Q: A phenylalanine on a helix stands out at this site, beside a loop and a strand of the Halobacterial output domain-containing protein from Haloferacales. The binder is an antibody Fv, numbered sequentially along each chain.

Target: MRNSQSRPIGDDECVSDAVMEAVAAASEQSPMALPPLGDSVDMEFVDQLFVPSTTIRSIRFSYAGHDIVLARDQIRVH

Starting antibody: VH: EVQLVESGGALVQPGRSLRLSCAASGFTFSDYDMHWVRQAPGKGLEWVSGINDDGDSIGYADSVKGRFTISRDNAKNSLYLQVNSLRAEDTALYYCVKNLFKSNITVDDGIPLAYWGQGTLVTVSS VL: DIVMTQFPLSLPVTPGEPASISCRSSQSFLDDGGNIYVDWYLQKPGQSPQLLIYLTYIRASGVPDRFSGSGSGTDFTLKISRVEAEDVGVYYCMQNAYRPTFGQGTRLEIK

Here is the predicted structure of the unmutated complex.
């Protein structure tokens, strides 16, 4: 069974909240049950990656037992 | 604060061996890839070797392959470089270098070398 | 290996004026199609290299905002909007998507 899930990120949406919601959905847990995202990745750094002046496409990291691929407009959870 | 302190550099004759060491502190050593980079007097920078977080992926520059051995001891927060069969061209200041990101973080395949020690000088002279 | 070529090799600058250093890679993409990104280092006289810019664009912690990086494909640029005396040293570009390779260095001097 493939457990990969994809979730778009809204234009006005907080990226850290979107990641936590995507992982919560993939693991069938409340976002409040997840470990702090900041222990896995610095979200201030992530925000710097995706400003319009860069060509950076994605960051991959491990969070809450999942492999996360975070792109400018979507999140994939593996 | 990240600190990397190299030691073991010396003045030696060609053909001799040295063991370079790097004591790391201020971060979780076992989470990061580590490197050795050298700089010959008055010259630029040359990557020598790298080792991943658990030590099972290792790389060497062609100029040192077969003569140098990188290793790490995660229990002692230490990085090592065994430098054998030394040649005059190996004369350089050897830096211990830490990646910026943990080994499980990848940004479009870029891996910055963020933190450098002060270096340990190896001089090979007859 | 990817060759990194810097230009100029020597850069005399009047304090307060802008400076620009270029770096060119021998290929525009990795073998797997990924982009090449460049880090920039400053080695001040008598010191270890220090990271200025990584991933072509991102200032390292503590680096003044007068430093900026840009580039794409094979062409990469470090800019200093207003050179200060403390900026003297040798600047290196580097890629490390494979084995790390450095440019030959650009010596920035006050004229």
């Amino acid at each position: 069974m493939r457990n990969s899930q994809s979730r778009p990120i809204g234009d006005d949406e907080c990226v850290s909240d979107a990641v936590m919601e995507a992982v919560a959905a993939a693991s069938e847990q409340s976002p409040m049950a997840l470990p702090p995202l900041g222990d896995s990745v610095d979200m201030e750094f992530v925000d710097q990656l995706f400003v319009p002046s860069t060509t950076i496409r994605s960051i991959r990291f491990s969070y809450a037992g999942h492999d996360i691929v975070l792109a400018r407009d979507q999140i994939r959870v593996h | 604060e990240v600190q990397l302190v190299e030691s073991g550099g010396a003045l030696v004759q060609p053909g001799r061996s040295l063991r370079l060491s790097c004591a790391a502190s201020g971060f979780t050593f076992s989470d990061y890839d580590m490197h050795w980079v050298r700089q010959a007097p008055g010259k630029g920078l040359e990557w020598v070797s790298g080792i991943n977080d658990d030590g099972d992926s290792i790389g060497y520059a062609d100029s040192v392959k077969g003569r140098f051995t990188i290793s790490r001891d995660n229990a002692k927060n230490s990085l090592y470089l065994q430098v054998n069969s030394l040649r005059a061209e190996d004369t350089a200041l050897y830096y211990c270098v830490k990646n910026l990101f943990k080994s499980n973080i990848t940004v479009d395949d870029g891996i910055p070398l963020a933190y450098w020690g002060q270096g340990t000088l190896v001089t090979v002279s007859s | 290996d990817i060759v990194m070529t810097q230009f100029p090799l020597s850069l005399p600058v009047t304090p307060g004026e802008p400076a620009s250093i270029s770096c060119r890679s021998s290929q525009s993409f990795l073998d797997d199609g990924g982009n090449i990104y460049v880090d920039w280092y400053l080695q001040k006289p008598g010191q270890s290299p220090q990271l200025l810019i990584y991933l072509t664009y991102i200032r390292a912690s503590g680096v003044p905002d007068r430093f900026s990086g840009s580039g794409s494909g094979t062409d990469f640029t470090l800019k200093i909007s207003r050179v200060e005396a403390e900026d003297v040293g040798v600047y290196y570009c580097m890629q490390n998507a494979y084995r790390p390779t450095f440019g030959q260095g650009t010596r920035l001097e006050i004229k």

A: All structures and outcomes here are computed, not measured. Each candidate is compared with the parent, the best design so far.

Q: Should heavy-chain Val107Met + Asp108Gln with light-chain Asn35Leu + Tyr57Val go into affinity maturation?

A: No; predicted binding falls, and the pose is uncertain. In the parent, heavy-chain Val107 nestles against target Phe45, Leu49 and Ile59, and Asp108 hydrogen-bonds to target Arg57 and Ser58. Light-chain Tyr57 bonds to target Thr55, while Asn35 only grazes the target. No single substitution can be blamed.

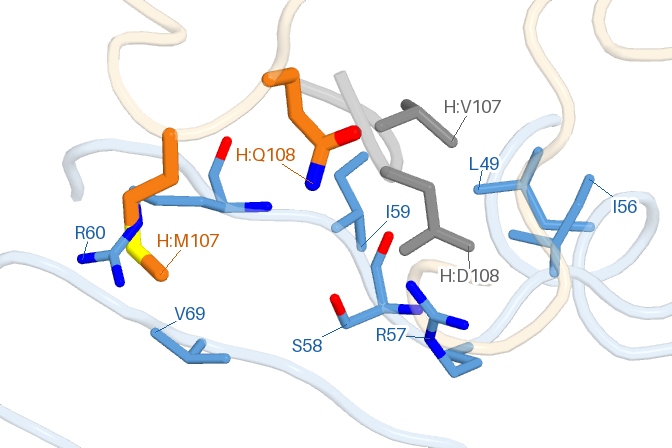
Heavy-chain Val107Met + Asp108Gln overlaid on the parent's pose near target Leu49 and Arg57 to Ile59, with old side chains gray, new ones orange and target residues blue. Only one of the repeated predictions is pictured each time, with dashes for its possible hydrogen bonds; the text counts only contacts that most of the models share.

Q: What is the binding consequence of just heavy-chain Val107Met + Asp108Tyr?

A: Reduced binding is predicted, with no reliable pose. Both CDR-H3 side chains grow, which may crowd the target's strand, and tyrosine lacks aspartate's compact hydrogen-bonding carboxylate.

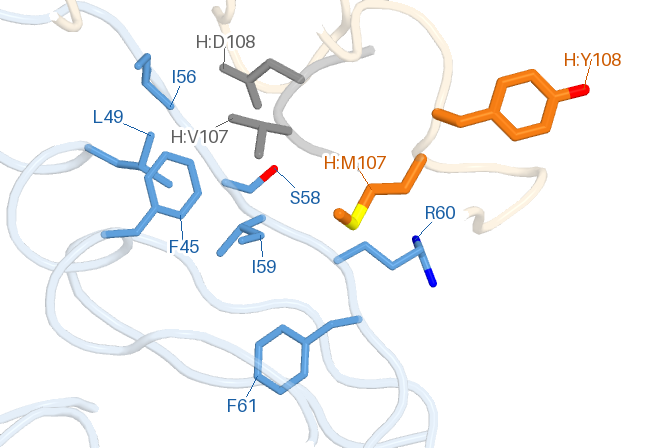
Heavy-chain Val107Met + Asp108Tyr overlaid on the parent's pose near target Phe45, Ser58 and Ile59.

Q: With heavy-chain Phe101Ala + Ile105Phe + Asp108Ser and light-chain Tyr57Arg, should we expect improvement?

A: No, expect a decline; the placement is unresolved. Heavy-chain Phe101 loses the ring that meets target Phe45, Ile105 gains bulk beside target Ile59, and both hydrogen-bonding side chains are replaced.

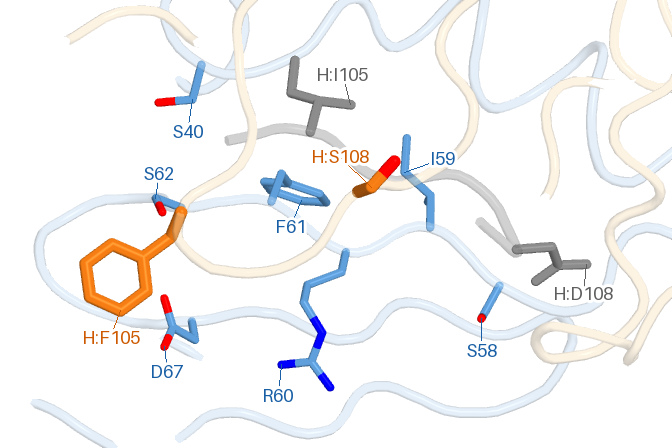
Heavy-chain Ile105Phe + Asp108Ser overlaid on the parent's pose along target Ser58 to Ser62.

Q: Does heavy-chain Leu100Val + Asp108Ala with light-chain Asn35Lys + Tyr57Ser strengthen or weaken binding?

A: It is predicted to weaken it, without a dependable pose. Heavy-chain Leu100 and light-chain Asn35 have little or no target contact, so shortening the two hydrogen-bonding side chains is the likelier cause.

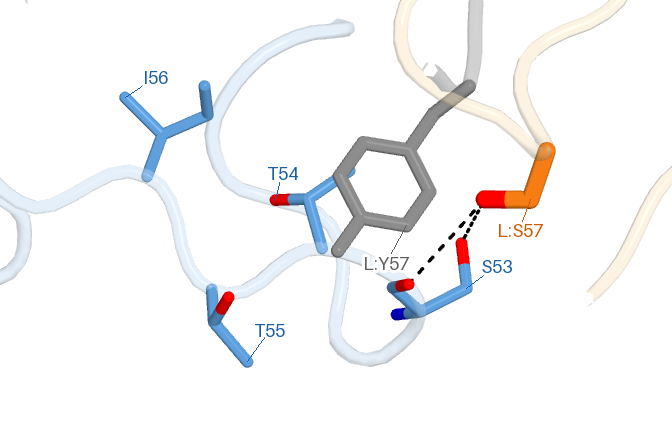
Light-chain Tyr57Ser beside target Ser53 to Ile56.

Q: Does heavy-chain Phe101Tyr + Asn104Gln with light-chain Leu55Gln + Tyr57Phe favour binding?

A: The prediction disfavours it, and the docking is unclear. Light-chain Phe57 keeps the ring but lacks the hydroxyl for bonding to target Thr55. Heavy-chain Tyr101 adds polarity by target Phe45, and both glutamines replace residues that only skim the target; any could contribute.

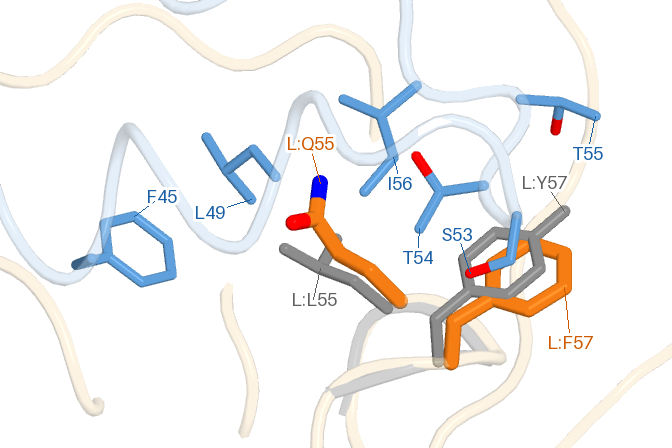
Light-chain Leu55Gln + Tyr57Phe overlaid on the parent's pose near target Phe45, Thr55 and Ile56.

Q: Is heavy-chain Phe101Val + Ile105Pro with light-chain Tyr57Val + Ile58Arg worth taking forward?

A: No; it seems to undermine modelled binding, leaving no trustworthy pose. Two aromatic rings go, proline constrains CDR-H3, and a charge replaces light-chain Ile58, which rests on target Gln48 and Leu49.

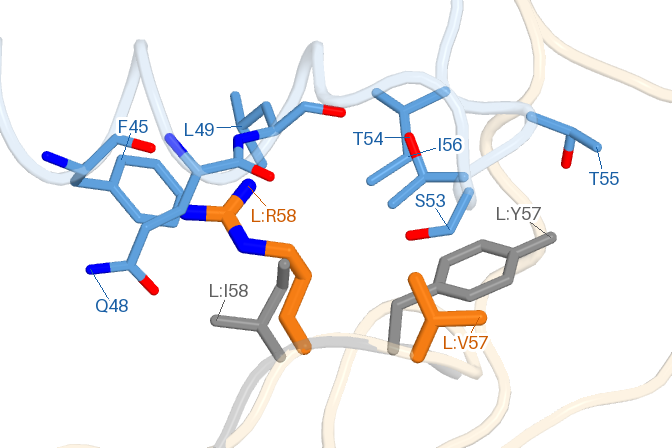
Light-chain Tyr57Val + Ile58Arg overlaid on the parent's pose near target Gln48, Leu49 and Thr55.

Q: Summarise the effect of heavy-chain Lys102Arg + Thr106Tyr with light-chain Leu55Tyr + Ile58Gly.

A: Lower predicted binding, with an uncertain pose. Heavy-chain Lys102 has no stable contact, but Thr106 pairs backbones with target Arg60. Added bulk there or at light-chain 55 may interfere, and glycine removes a side chain facing the target's helix.

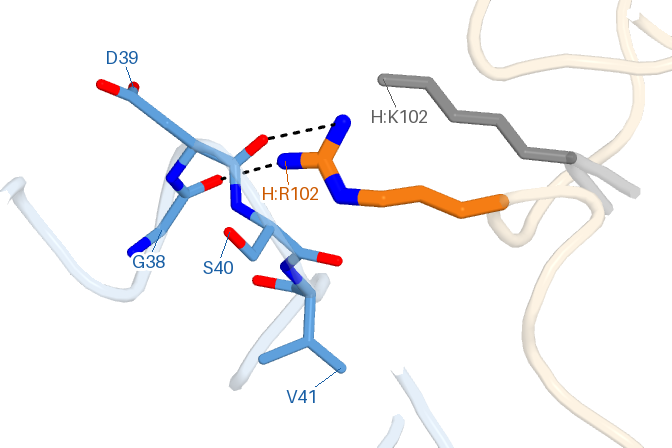
Heavy-chain Lys102Arg near target Gly38 to Val41.

Q: If we introduce light-chain Tyr57Ser alone, should the binder improve?

A: No, a decline is expected, and the pose becomes doubtful. This CDR-L2 tyrosine lies against target Thr54 and Ile56 and hydrogen-bonds to Thr55's backbone and side chain. Serine keeps a hydroxyl but presumably lacks the reach and surface.

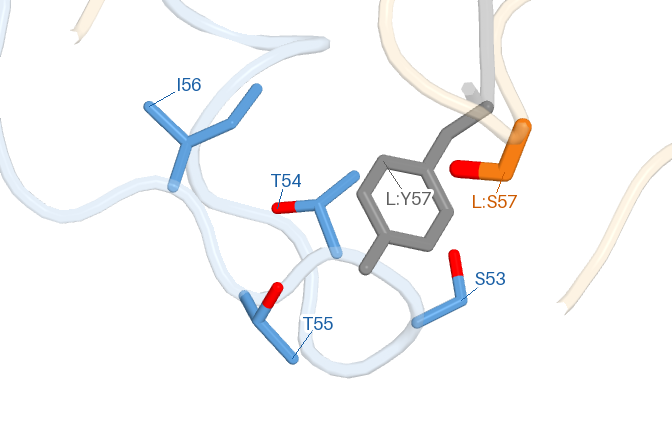
Light-chain Tyr57Ser beside target Thr54, Thr55 and Ile56.

Q: Is heavy-chain Thr106Glu predicted to strengthen or weaken binding?

A: To weaken it, with no clear pose. The bond to target Arg60 uses backbone atoms that glutamate also has, so contacts don't explain this. Perhaps branched threonine holds a strand shape better than glutamate or tyrosine.

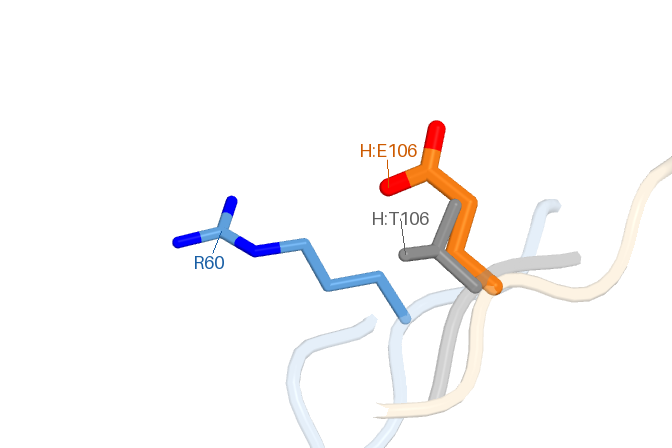
Heavy-chain Thr106Glu beside target Arg60.

Q: Does heavy-chain Asn104Asp with light-chain Asn35Tyr favour or disfavour binding?

A: It favours predicted binding and becomes the parent. Both asparagines only brush the target. Now heavy-chain Asp104 sits against target Ser62, light-chain Tyr35 covers target Thr55, and light-chain Leu55 meets target Ile56. Filling out the rim probably helps, though the credit cannot be divided.

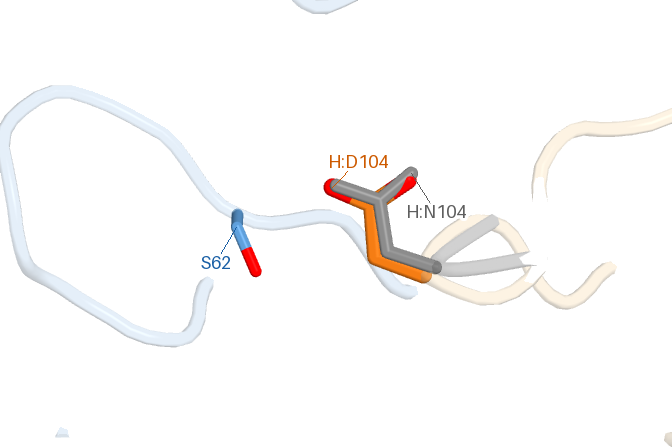
Heavy-chain Asn104Asp beside target Ser62.

Q: Should heavy-chain Asp108Arg with light-chain Leu55Ala advance?

A: No; predicted binding drops sharply, and the placement is unreliable. In this parent heavy-chain Asp108 also forms a salt bridge with target Arg57, so reversing its charge probably brings repulsion. Light-chain Ala55 gives up the leucine that touches target Ile56.

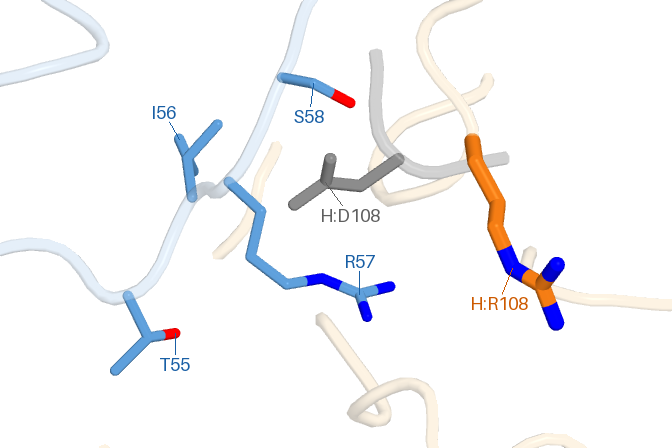
Heavy-chain Asp108Arg overlaid on the parent's pose near target Thr55 to Ser58.

Q: What does light-chain Tyr37Leu do to binding?

A: It enhances predicted binding and is kept. The CDR-L1 tyrosine touches target Ile56 and bonds to Thr55's backbone, whereas leucine makes no lasting contact. Light-chain Leu55 also loses touch with target Ile56. The contacts don't explain this gain.

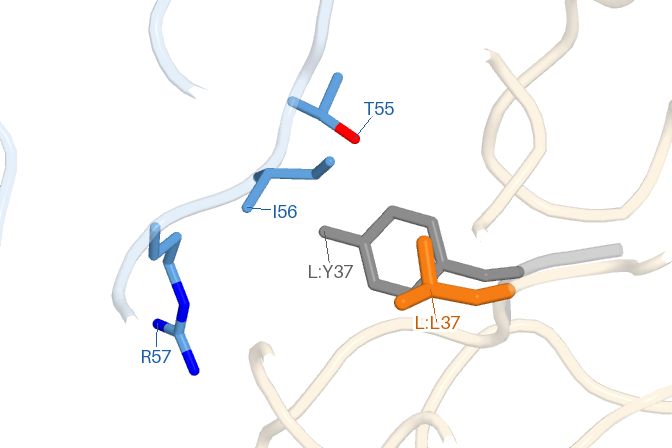
Light-chain Tyr37Leu near target Thr55 to Arg57.

Q: Should we expect improvement from heavy-chain Phe101His with light-chain Tyr54Lys?

A: No, expect a steep decline, with no credible pose. Both original rings, the tyrosine from the framework, press on target Phe45. Polar histidine and charged lysine probably suit that hydrophobic surface poorly.

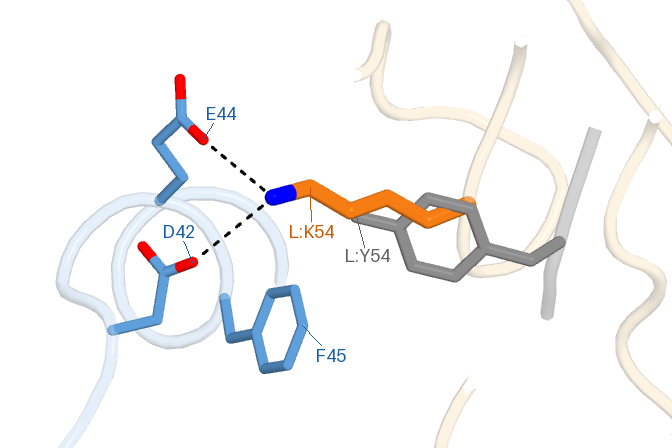
Light-chain Tyr54Lys near target Asp42, Glu44 and Phe45.

Q: Does heavy-chain Ser57Asp + Asp109Gly + Gly110Ala with light-chain Phe29Tyr strengthen or weaken binding?

A: It is predicted to strengthen it, and all four carry forward. None steadily touches the target before or after. Elsewhere, light-chain Asp32 gains a salt bridge with target Arg57, Leu37 reaches target Ile56, and Gly33 loses a backbone hydrogen bond to target Arg57. The loops may settle differently.

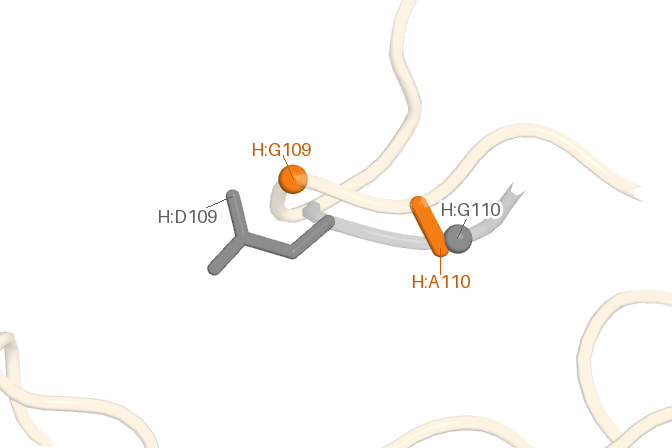
Heavy-chain Asp109Gly + Gly110Ala, with no target residue close enough to draw.

Q: Does light-chain Asp32Ser favour or disfavour binding?

A: Neither, by prediction, so the parent stays. Serine loses the salt bridge with target Arg57 and makes no stable replacement contact, suggesting that the bridge adds little.

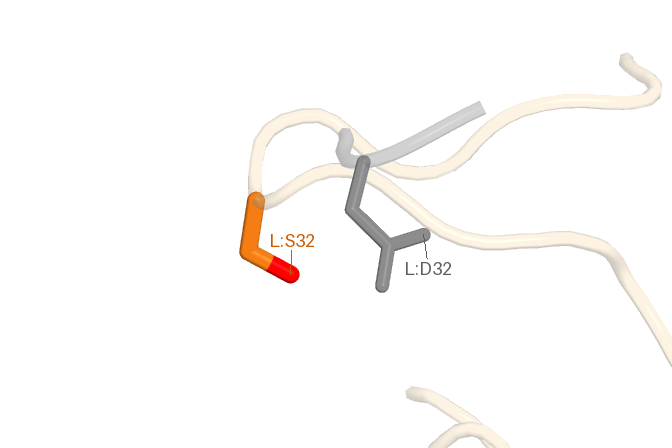
Light-chain Asp32Ser, with the parent overlaid on the new pose and no target residue close enough to draw.

Q: Should light-chain Tyr35Lys + Tyr57Leu go into maturation?

A: No; modelled binding is much weaker. Light-chain Lys35 still touches target Thr55. Light-chain Leu57 keeps target Thr54 but loses Ile56 and the hydrogen bonds to Thr55, probably the main cost. Heavy-chain Val107 gains contact with target Phe45, and light-chain Asp32's salt bridge disappears.

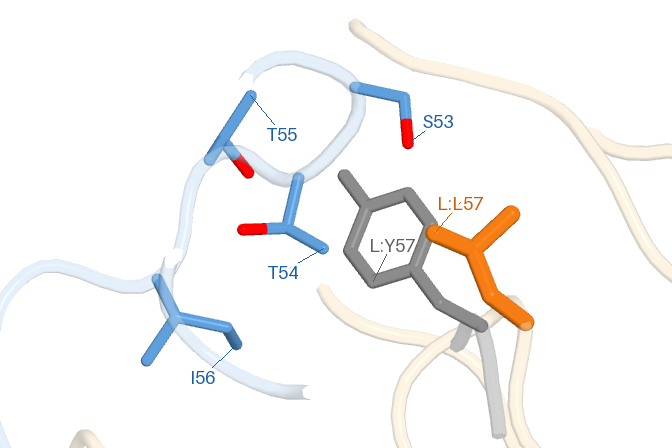
Light-chain Tyr57Leu beside target Ser53 to Ile56.

Q: Which design is best overall?

A: The one with heavy-chain Ser57Asp + Asn104Asp + Asp109Gly + Gly110Ala and light-chain Phe29Tyr + Asn35Tyr + Tyr37Leu. Its predicted binding is far better than the starting antibody's, and its modelled interface is confident.

Final antibody: VH: EVQLVESGGALVQPGRSLRLSCAASGFTFSDYDMHWVRQAPGKGLEWVSGINDDGDDIGYADSVKGRFTISRDNAKNSLYLQVNSLRAEDTALYYCVKNLFKSDITVDGAIPLAYWGQGTLVTVSS VL: DIVMTQFPLSLPVTPGEPASISCRSSQSYLDDGGYILVDWYLQKPGQSPQLLIYLTYIRASGVPDRFSGSGSGTDFTLKISRVEAEDVGVYYCMQNAYRPTFGQGTRLEIK

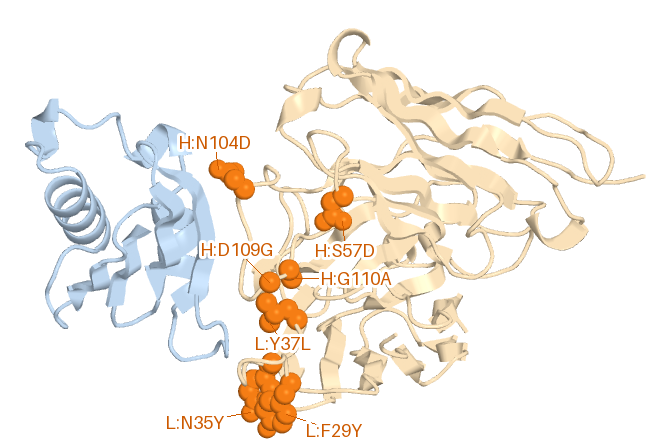
The final complex, with the target pale blue, the antibody pale orange and side chains that differ from the start as orange spheres.

Q: What does this target want from a binder?

A: The predictions favour a CDR-H3 paired with the target's strand. Heavy-chain Thr106 bonds to target Arg60 through the backbone, while short acids at 104 and 108 hydrogen-bond to target Ser62 and Arg57/Ser58 respectively. Hydrophobic heavy-chain Ile105 and Val107 cover target Ile59, with Val107 also on target Leu49.

They also favour aromatic rings at heavy-chain 101 and light-chain 54 against target Phe45, and light-chain Ile58 by target Gln48. On the target's loop, light-chain Tyr57 supplies both ring and hydroxyl, flanked by Tyr35 and Leu37. Light-chain Asp32 appears dispensable.

They argue against replacing light-chain Tyr57 or heavy-chain Thr106, each costly alone. Replacing heavy-chain Asp108 or putting polar groups against target Phe45 also looks unfavourable, though that evidence comes only from combined substitutions.